Researcher: The target is 2-succinyl-5-enolpyruvyl-6-hydroxy-3-cyclohexene-1-carboxylic-acid synthase from Flavobacteriaceae, possibly just one domain of it.

Target sequence: MKIVEACFTFAIMLSDILHAQQVLLLFKKRGVQHIVISPGSRNAPLTISFTNDSFFKCYSIVDERCASHFAMGIAQQLKQPVAVVCTSGSALLNYYPAVTEAFYSEIPLIVLSADRPPHKIDIGDGQTIRQQHVYANHILYDTHLEMINSLDDQEAMATNERLINKAINVAITNHGPVHINVPLKNRSTIR

Starting minibinder, 85 residues: GPSMQEVRRRAMAAVFETALAVEKLEKAGKKVSADDGLALVKKYAKKNGFSDKAIAGADKVPKPDGFTVEYMHQMMLKIVYKELQ

Predicted complex (target, then binder):
């Protein structure tokens, strides 16, 4: 038997899902309904959460460059904020042309990226990049959420709520792109 | 509905109790099938306060050839997911 290992592994997976659920709850509360998703293993907690909640209108587009321009089109047509969700790594760089356009065209585009845990950044893993501030010259606001290691960490949970709400407020009020970077502990096999 | 913190506590308890029940059966020389595991997950999810609507989410996980820790985890995650919605 490996009860301790089974429970520990589950606690990590559950932490990622509940972290993702906080993000989604705030998006729902703020009326961010249209979600364009380029799926990957690291963003699975976000992807599964969005696609299983009927409030969200989800569009699955594998090519990140196409996804981000599609999202801008929805935002312009409906005059609503729209989120693009990508996995970690160089996928974010494929959004940059759309982020630049959103900046100058005043389109409320929300980039929601999954990231590696902080201790896994800059260790030579293939196709990893520094994701914080990646759009610095063409973004209204960017934020990097605190890792949620325990849901009893009420301070980290409250900080993340404030950061997410501010990002959404800036996109809506100042009419432009924002970036929310979400560190997740594990590559999910959630189905 | 329950808070994320309460859902976490319920889910951790349900996984722990299911794993204990499986260990007891294995120590008694019994094989635990996928259907046995599904029934155990549902039992302990209900004991720990999950709704019947959420518990039905466990049925959506494809059954493996026999009970696995991964199968138990995926069932419980589906239940958590449904409970939060």
């Amino acid at each position: 038997m490996k009860i301790v290992e089974a429970c520990f592994t589950f606690a990590i997976m559950l932490s990622d899902i509940l972290h993702a659920q906080q993000v989604l709850l705030l998006f729902k509360k703020r009326g961010v309904q249209h979600i364009v998703i380029s799926p990957g293993s690291r963003n699975a907690p976000l992807t599964i959460s969005f696609t299983n909640d009927s409030f969200f209108k989800c569009y699955s587009i594998v090519d990140e460059r196409c996804a981000s321009h599609f999202a801008m089109g929805i935002a312009q047509q409906l005059k609503q904020p729209v989120a693009v969700v990508c996995t970690s790594g160089s996928a974010l760089l494929n959004y940059y042309p759309a982020v630049t356009e959103a900046f100058y065209s005043e389109i409320p585009l929300i980039v929601l990226s999954a990231d590696r845990p902080p201790h896994k950044i800059d260790i030579g893993d293939g196709q990893t990049i520094r994701q914080q501030h990646v759009y610095a010259n063409h973004i209204l606001y960017d934020t990097h959420l605190e890792m949620i290691n325990s849901l009893d960490d009420q301070e980290a949970m409250a900080t993340n709520e404030r950061l997410i709400n501010k990002a959404i407020n800036v996109a809506i009020t100042n009419h432009g792109p924002v970036h929310i970077n979400v560190p997740l502990k594990n590559r999910s096999t959630i189905r | 509905g329950p808070s994320m913190q309460e859902v976490r506590r319920r889910a951790m308890a349900a996984v722990f109790e299911t794993a204990l029940a499986v260990e007891k059966l294995e120590k008694a020389g019994k094989k635990v099938s996928a259907d046995d595991g599904l029934a155990l997950v549902k039992k302990y999810a209900k004991k720990n306060g999950f709704s019947d609507k959420a518990i039905a989410g466990a049925d959506k996980v494809p059954k493996p050839d026999g009970f696995t820790v991964e199968y138990m985890h995926q069932m419980m995650l589906k239940i958590v997911y449904k409970e939060l919605q």

Where does it sit?

Modeller: Binder helices 1 and 4 lie against a mostly helical site that includes target I3, F10, L14 and Q21, with N52 and L151 in reach. All structures and effects here are predictions, not measurements.

Researcher: I'll call the best design so far the parent, and compare each candidate with it. Quick check on V15I with A19V: gain, loss, or wash?

Modeller: A predicted wash, so the parent stays. In binder helix 1, I15 adds target C7 to its contact with F10, and V19 reaches M1 as well as I3. The extra hydrophobic bulk brings no evident benefit.

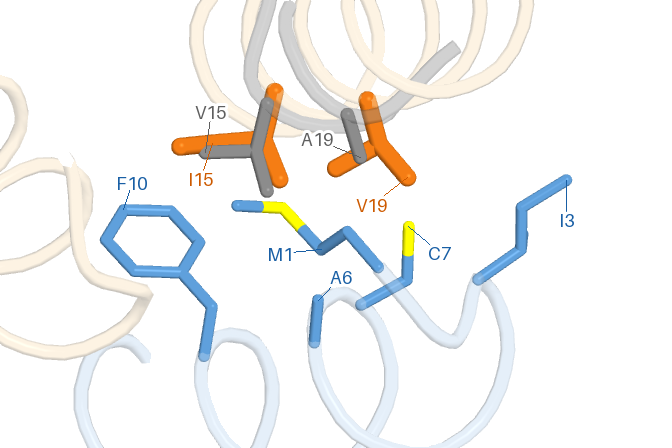
V15I and A19V near target M1, I3, C7 and F10, with old side chains gray, new ones orange and target residues blue. Throughout, dashed lines are the polar contacts of just the one model drawn; the text counts only contacts that most of the models share.

Researcher: Are Q5N, M12V, E23M and K78R together likely to make the binder stickier?

Modeller: No, likely far less sticky, and they are dropped. Binder M12 spans target C7, F10, A11 and L14, whereas the shorter valine reaches only F10. R78 also loses the lysine's hydrogen bond to the target R191 backbone. N5 and M23 keep their predecessors' contacts. I suspect the lost methionine packing, but no edit is isolated.

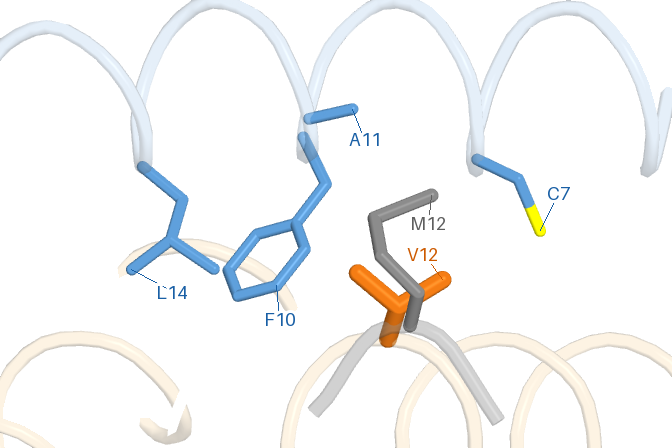
M12V beside target C7, F10, A11 and L14.

Researcher: Does R8A make it stickier?

Modeller: Yes, it is predicted to, and this becomes the parent. The binder's helix 1 arginine lies against target L14, L18 and L151. Alanine keeps the latter two, and binder M12 now also reaches L151. A long, charged side chain probably fits poorly among those leucines.

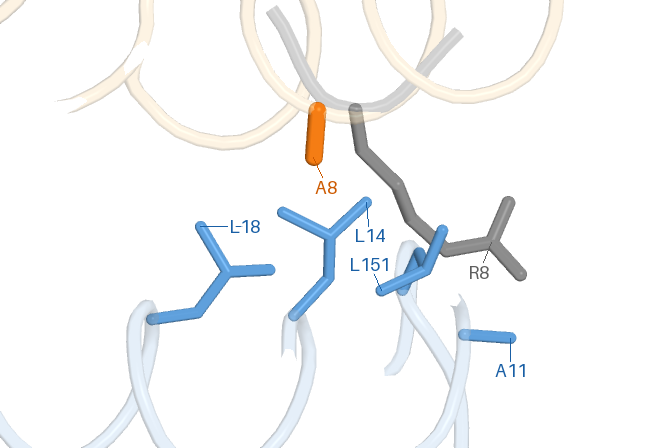
R8A among target A11, L14, L18 and L151.

Researcher: Does H73F impair binding?

Modeller: No, predicted binding is intact, and the parent stands. In binder helix 4, either ring rests on target A6, T9, F10 and M13. Phenylalanine cannot make the histidine's hydrogen bond to the A6 backbone, but its more hydrophobic surface may compensate.

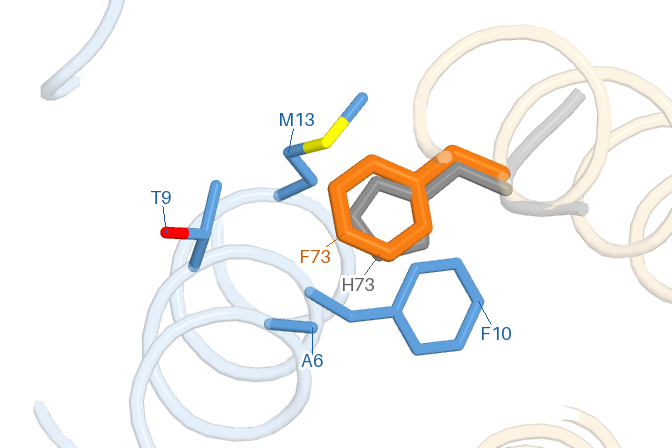
H73F against target A6, T9, F10 and M13.

Researcher: Tell me whether V15A binds better or worse than the parent.

Modeller: Neither; modelled binding is about equal, so valine stays. Binder A15 still meets target F10. With isoleucine also tolerated, size seems to matter little here.

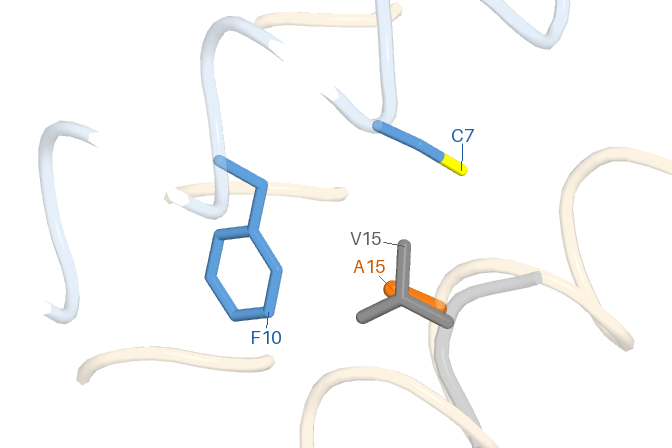
V15A near target C7 and F10.

Researcher: Tell me whether A19Y with L77F affects binding.

Modeller: Not appreciably in the prediction, so neither is kept. Binder Y19 adds target K2 and A6 to I3, while F77 in helix 4 adds I190 to F10, M13 and I17. Meanwhile, binder E23 loses target I3, and binder F67 and V69 lose target M1, so the rings may merely trade contacts.

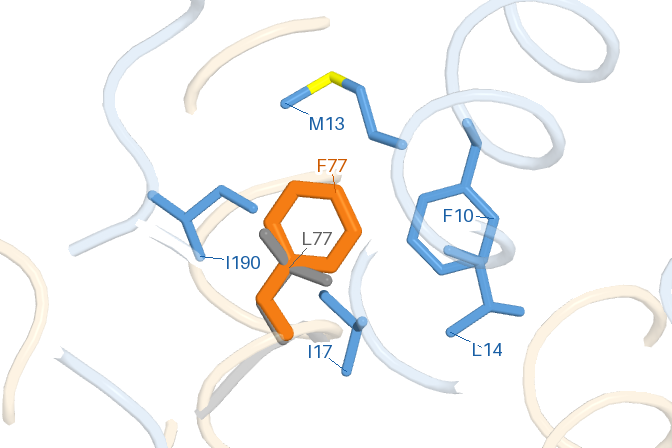
L77F with target F10, M13, L14, I17 and I190.

Researcher: And A11M: gain, loss, or wash?

Modeller: A computed wash, leaving the parent unchanged. Methionine extends this helix 1 position from target F10 to L14, while binder L77 loses target M13. Alanine appears sufficient.

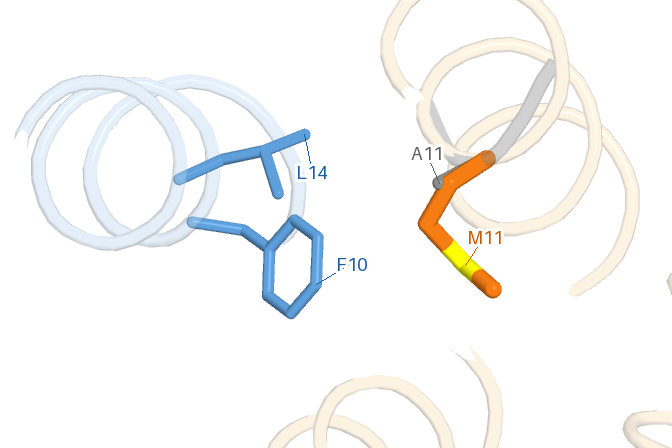
A11M beside target F10 and L14.

Researcher: Is F16D with F67L likely to be stickier?

Modeller: No, likely less sticky, so the pair is discarded. Binder F16 covers target I3 and C7; aspartate keeps only C7 and brings a charge to a hydrophobic patch, plausibly at a cost. In a binder loop, L67 still meets target M1, though its share of the loss is unknown.

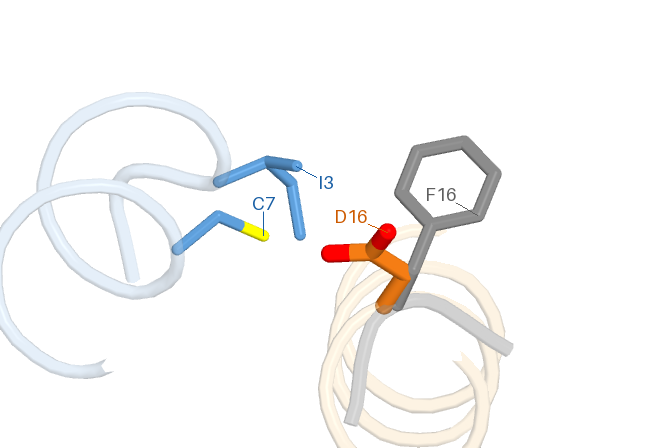
F16D near target I3 and C7.

Researcher: Do A19M and Y81I make it stickier?

Modeller: Yes, stickier by prediction, giving a new parent. Binder M19 adds target A6 to I3. In helix 4, Y81 meets target I17, I48 and S49, whereas isoleucine retains just I17, and nearby binder L77 gains target L14. A compact side chain might let the helix settle better, but this pair alone cannot assign credit.

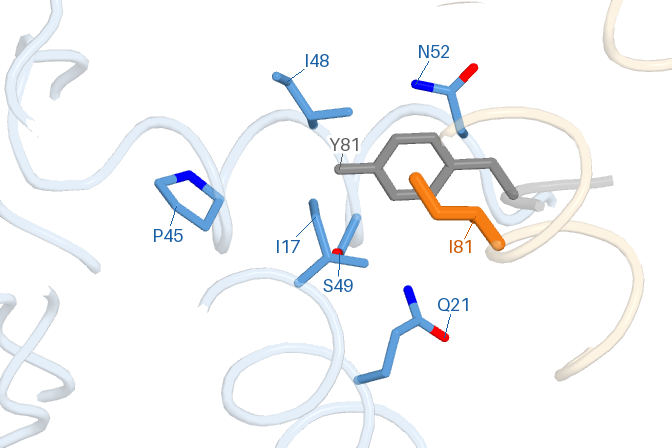
Y81I with target I17, Q21, I48, S49 and N52.

Researcher: Does going back with M19A impair binding?

Modeller: No, modelled binding holds, and the parent keeps M19. Alanine gives up target A6 but retains I3, while binder V22, E26 and F67 pick up target M1. Since the methionine is dispensable, the preceding gain points to Y81I.

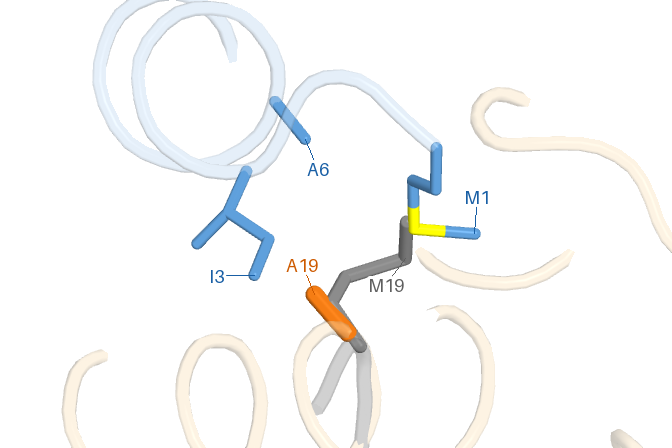
M19A near target M1, I3 and A6.

Researcher: Does M4F bind better or worse than the parent?

Modeller: Neither, going by the prediction, so methionine remains. At the start of binder helix 1, the ring keeps target Q21, Q22 and L25 and adds M157, without apparent reward.

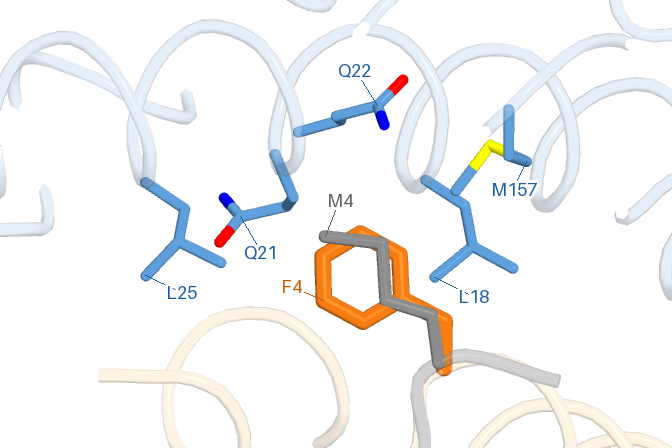
M4F among target Q21, Q22, L25 and M157.

Researcher: Does combining M19A, E26Q, H73F and K78M affect binding?

Modeller: It seems to: predicted binding improves, and all four enter the parent. Binder K78 only grazes target N52, whereas methionine lies against both I48 and N52, and binder K82 gains a hydrogen bond to the N52 backbone. M19A and H73F each made little difference alone, and position 26 has no stable contact before or after. An uncharged, flexible side chain at 78 is thus the likeliest explanation, though it isn't isolated.

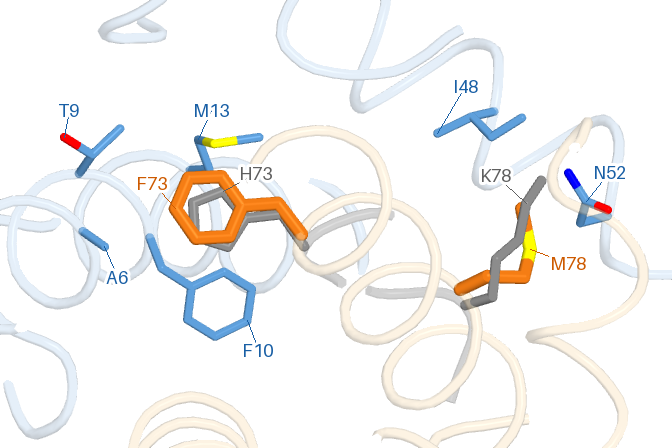
H73F and K78M with target A6, F10, M13, I48 and N52.

Researcher: Gain, loss, or wash for A8E, A11V, A19E and E23D?

Modeller: A large predicted loss, and none is kept. The candidate has no reliable docked arrangement, so its contacts can't be read. In the parent, these helix 1 positions face target L151, F10, M1 and I3. Two new carboxylates beside hydrophobic side chains could be the trouble, but that is inference.

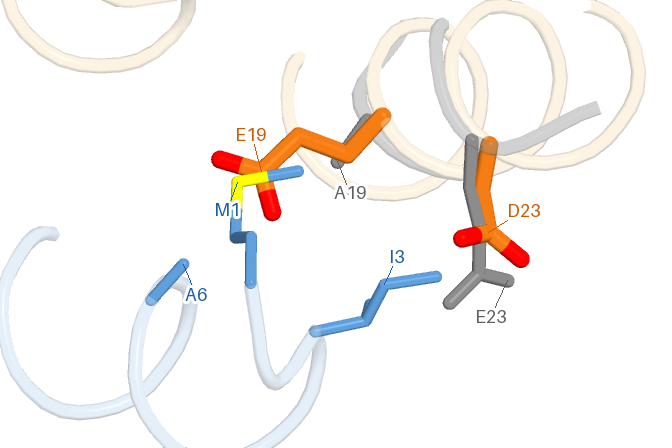
A19E and E23D near target M1, I3 and A6, with the candidate overlaid on the parent's pose.

Researcher: Are F16A, G37A, E70D and F73H likely to make it stickier?

Modeller: No, likely unchanged, and the parent stays. Binder H73 restores the hydrogen bond to the target A6 backbone, while positions 37 and 70 make no lasting contact. Binder A16 loses target I3 and only brushes C7. The ring there seems expendable, suggesting that the earlier loss with F16D came from its charge or from F67L.

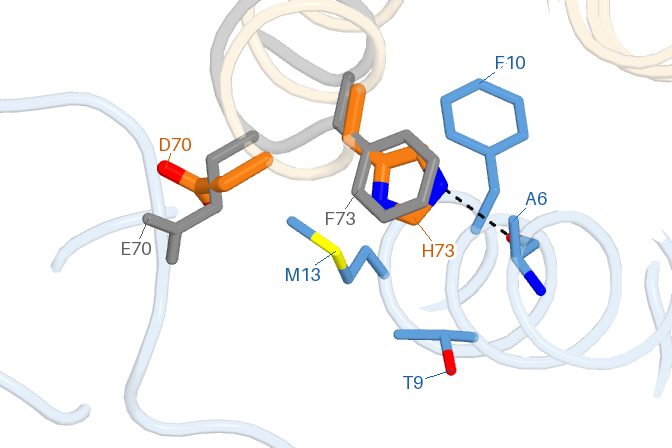
F73H and E70D, shown with target A6, T9, F10 and M13.

Researcher: Do V69S, M78I, L84Q and Q85R make it stickier?

Modeller: No, it is predicted to be less sticky, so they are set aside. Binder S69 and Q84 loosen the packing on target M1 and Q21 respectively, and I78 keeps I48 but loses N52. At the binder's tail, R85 swaps a hydrogen bond to the target N52 backbone for one to S54. Thinner packing along helix 4 may be responsible, with no single edit to blame.

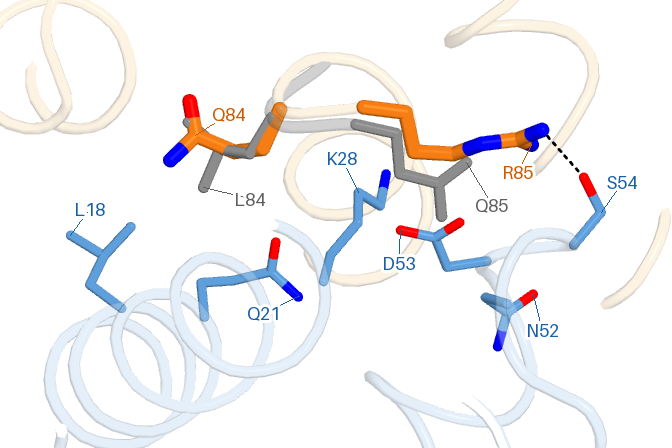
L84Q and Q85R near target Q21, N52, D53 and S54.

Researcher: Does F73H alone impair binding?

Modeller: No, computed binding is preserved, and the parent keeps phenylalanine. Histidine covers the same target residues and regains its bond to the A6 backbone. The rings look interchangeable, which argues against H73F driving the earlier gain.

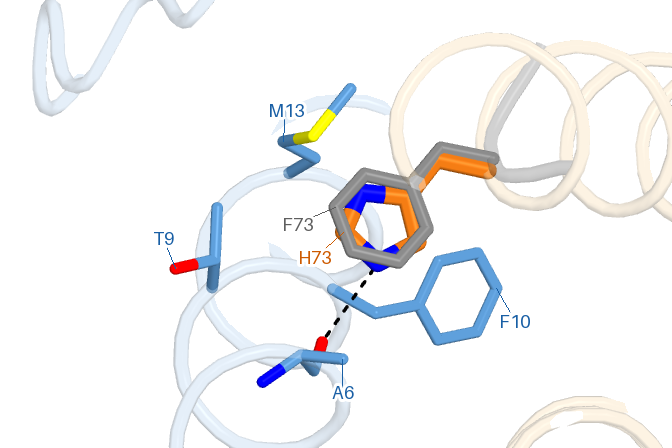
F73H against target A6, T9, F10 and M13.

Researcher: Better or worse with A19L, F73D, Q74E and L77V?

Modeller: Neither; predicted binding is about level, so nothing carries forward. Binder L19 keeps target M1 and I3, and position 74 stays marginal. D73 loses target A6 and T9, while V77 loses F10, L14 and I190. The contacts don't explain why this is tolerated.

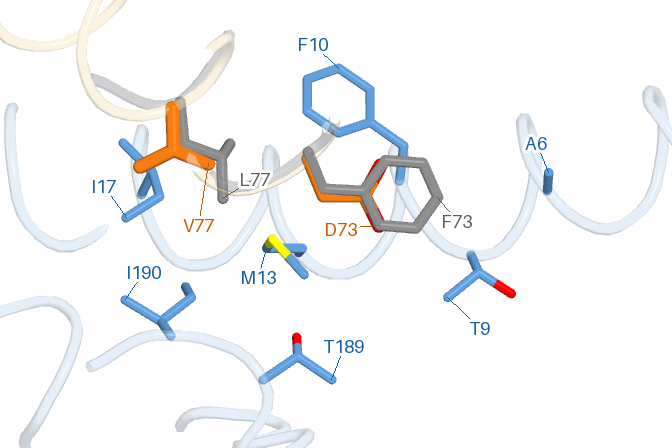
F73D and L77V with target A6, F10, M13, I17 and I190.

Researcher: Does M4Y with L77M affect binding?

Modeller: It seems to: modelled binding weakens, and both are dropped. Binder Y4 replaces packing on target Q21 with a hydrogen bond to its backbone and adds M157. M77 meets the same target residues as leucine. Accommodating the hydroxyl or ordering a flexible methionine might carry a cost, but the contacts give no clear cause.

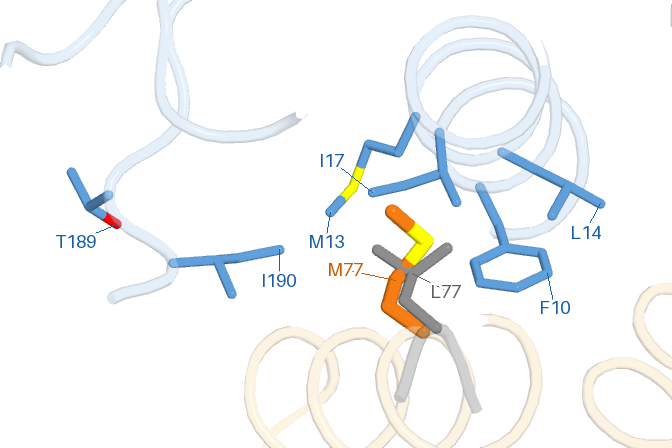
L77M among target F10, M13, L14, I17 and I190.

Researcher: Which design is best overall?

Modeller: The one carrying R8A, E26Q, H73F, K78M and Y81I, which is predicted to bind far better than the start, with a confidently modelled interface.

Final sequence: GPSMQEVARRAMAAVFETALAVEKLQKAGKKVSADDGLALVKKYAKKNGFSDKAIAGADKVPKPDGFTVEYMFQMMLMIVIKELQ

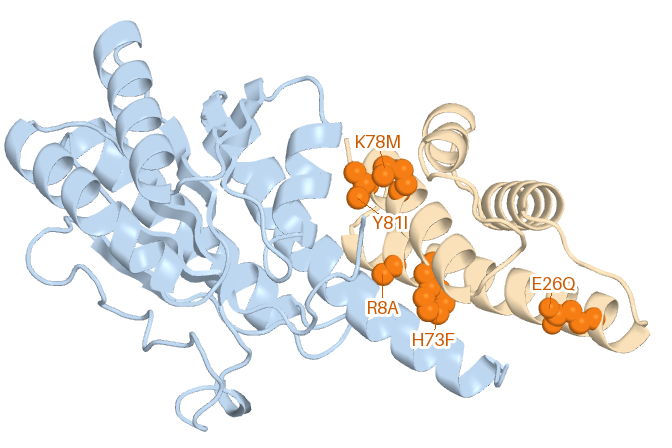
The whole final complex, with the target pale blue, the binder pale orange and side chains that differ from the start as orange spheres.

Researcher: What does this target want from a binder?

Modeller: The predictions favor a hydrophobic face around target F10 and L14, formed by binder M12, M76, L77 and V80, with a long side chain probably needed at 12. They favor alanine over arginine at binder 8, beside target L151, and isoleucine over tyrosine at 81, beside I17. More tentatively, they favor methionine at 78 against target I48 and N52, and keeping binder V69, L84 and Q85.

Binder 73 takes either ring, and even aspartate in one combination. Extra bulk at 4, 11, 15 or 19 shows no benefit of its own. Going by candidates with several edits, the things to avoid are shortening M12, adding acids at 8, 16 or 19, and pairing tyrosine at 4 with methionine at 77.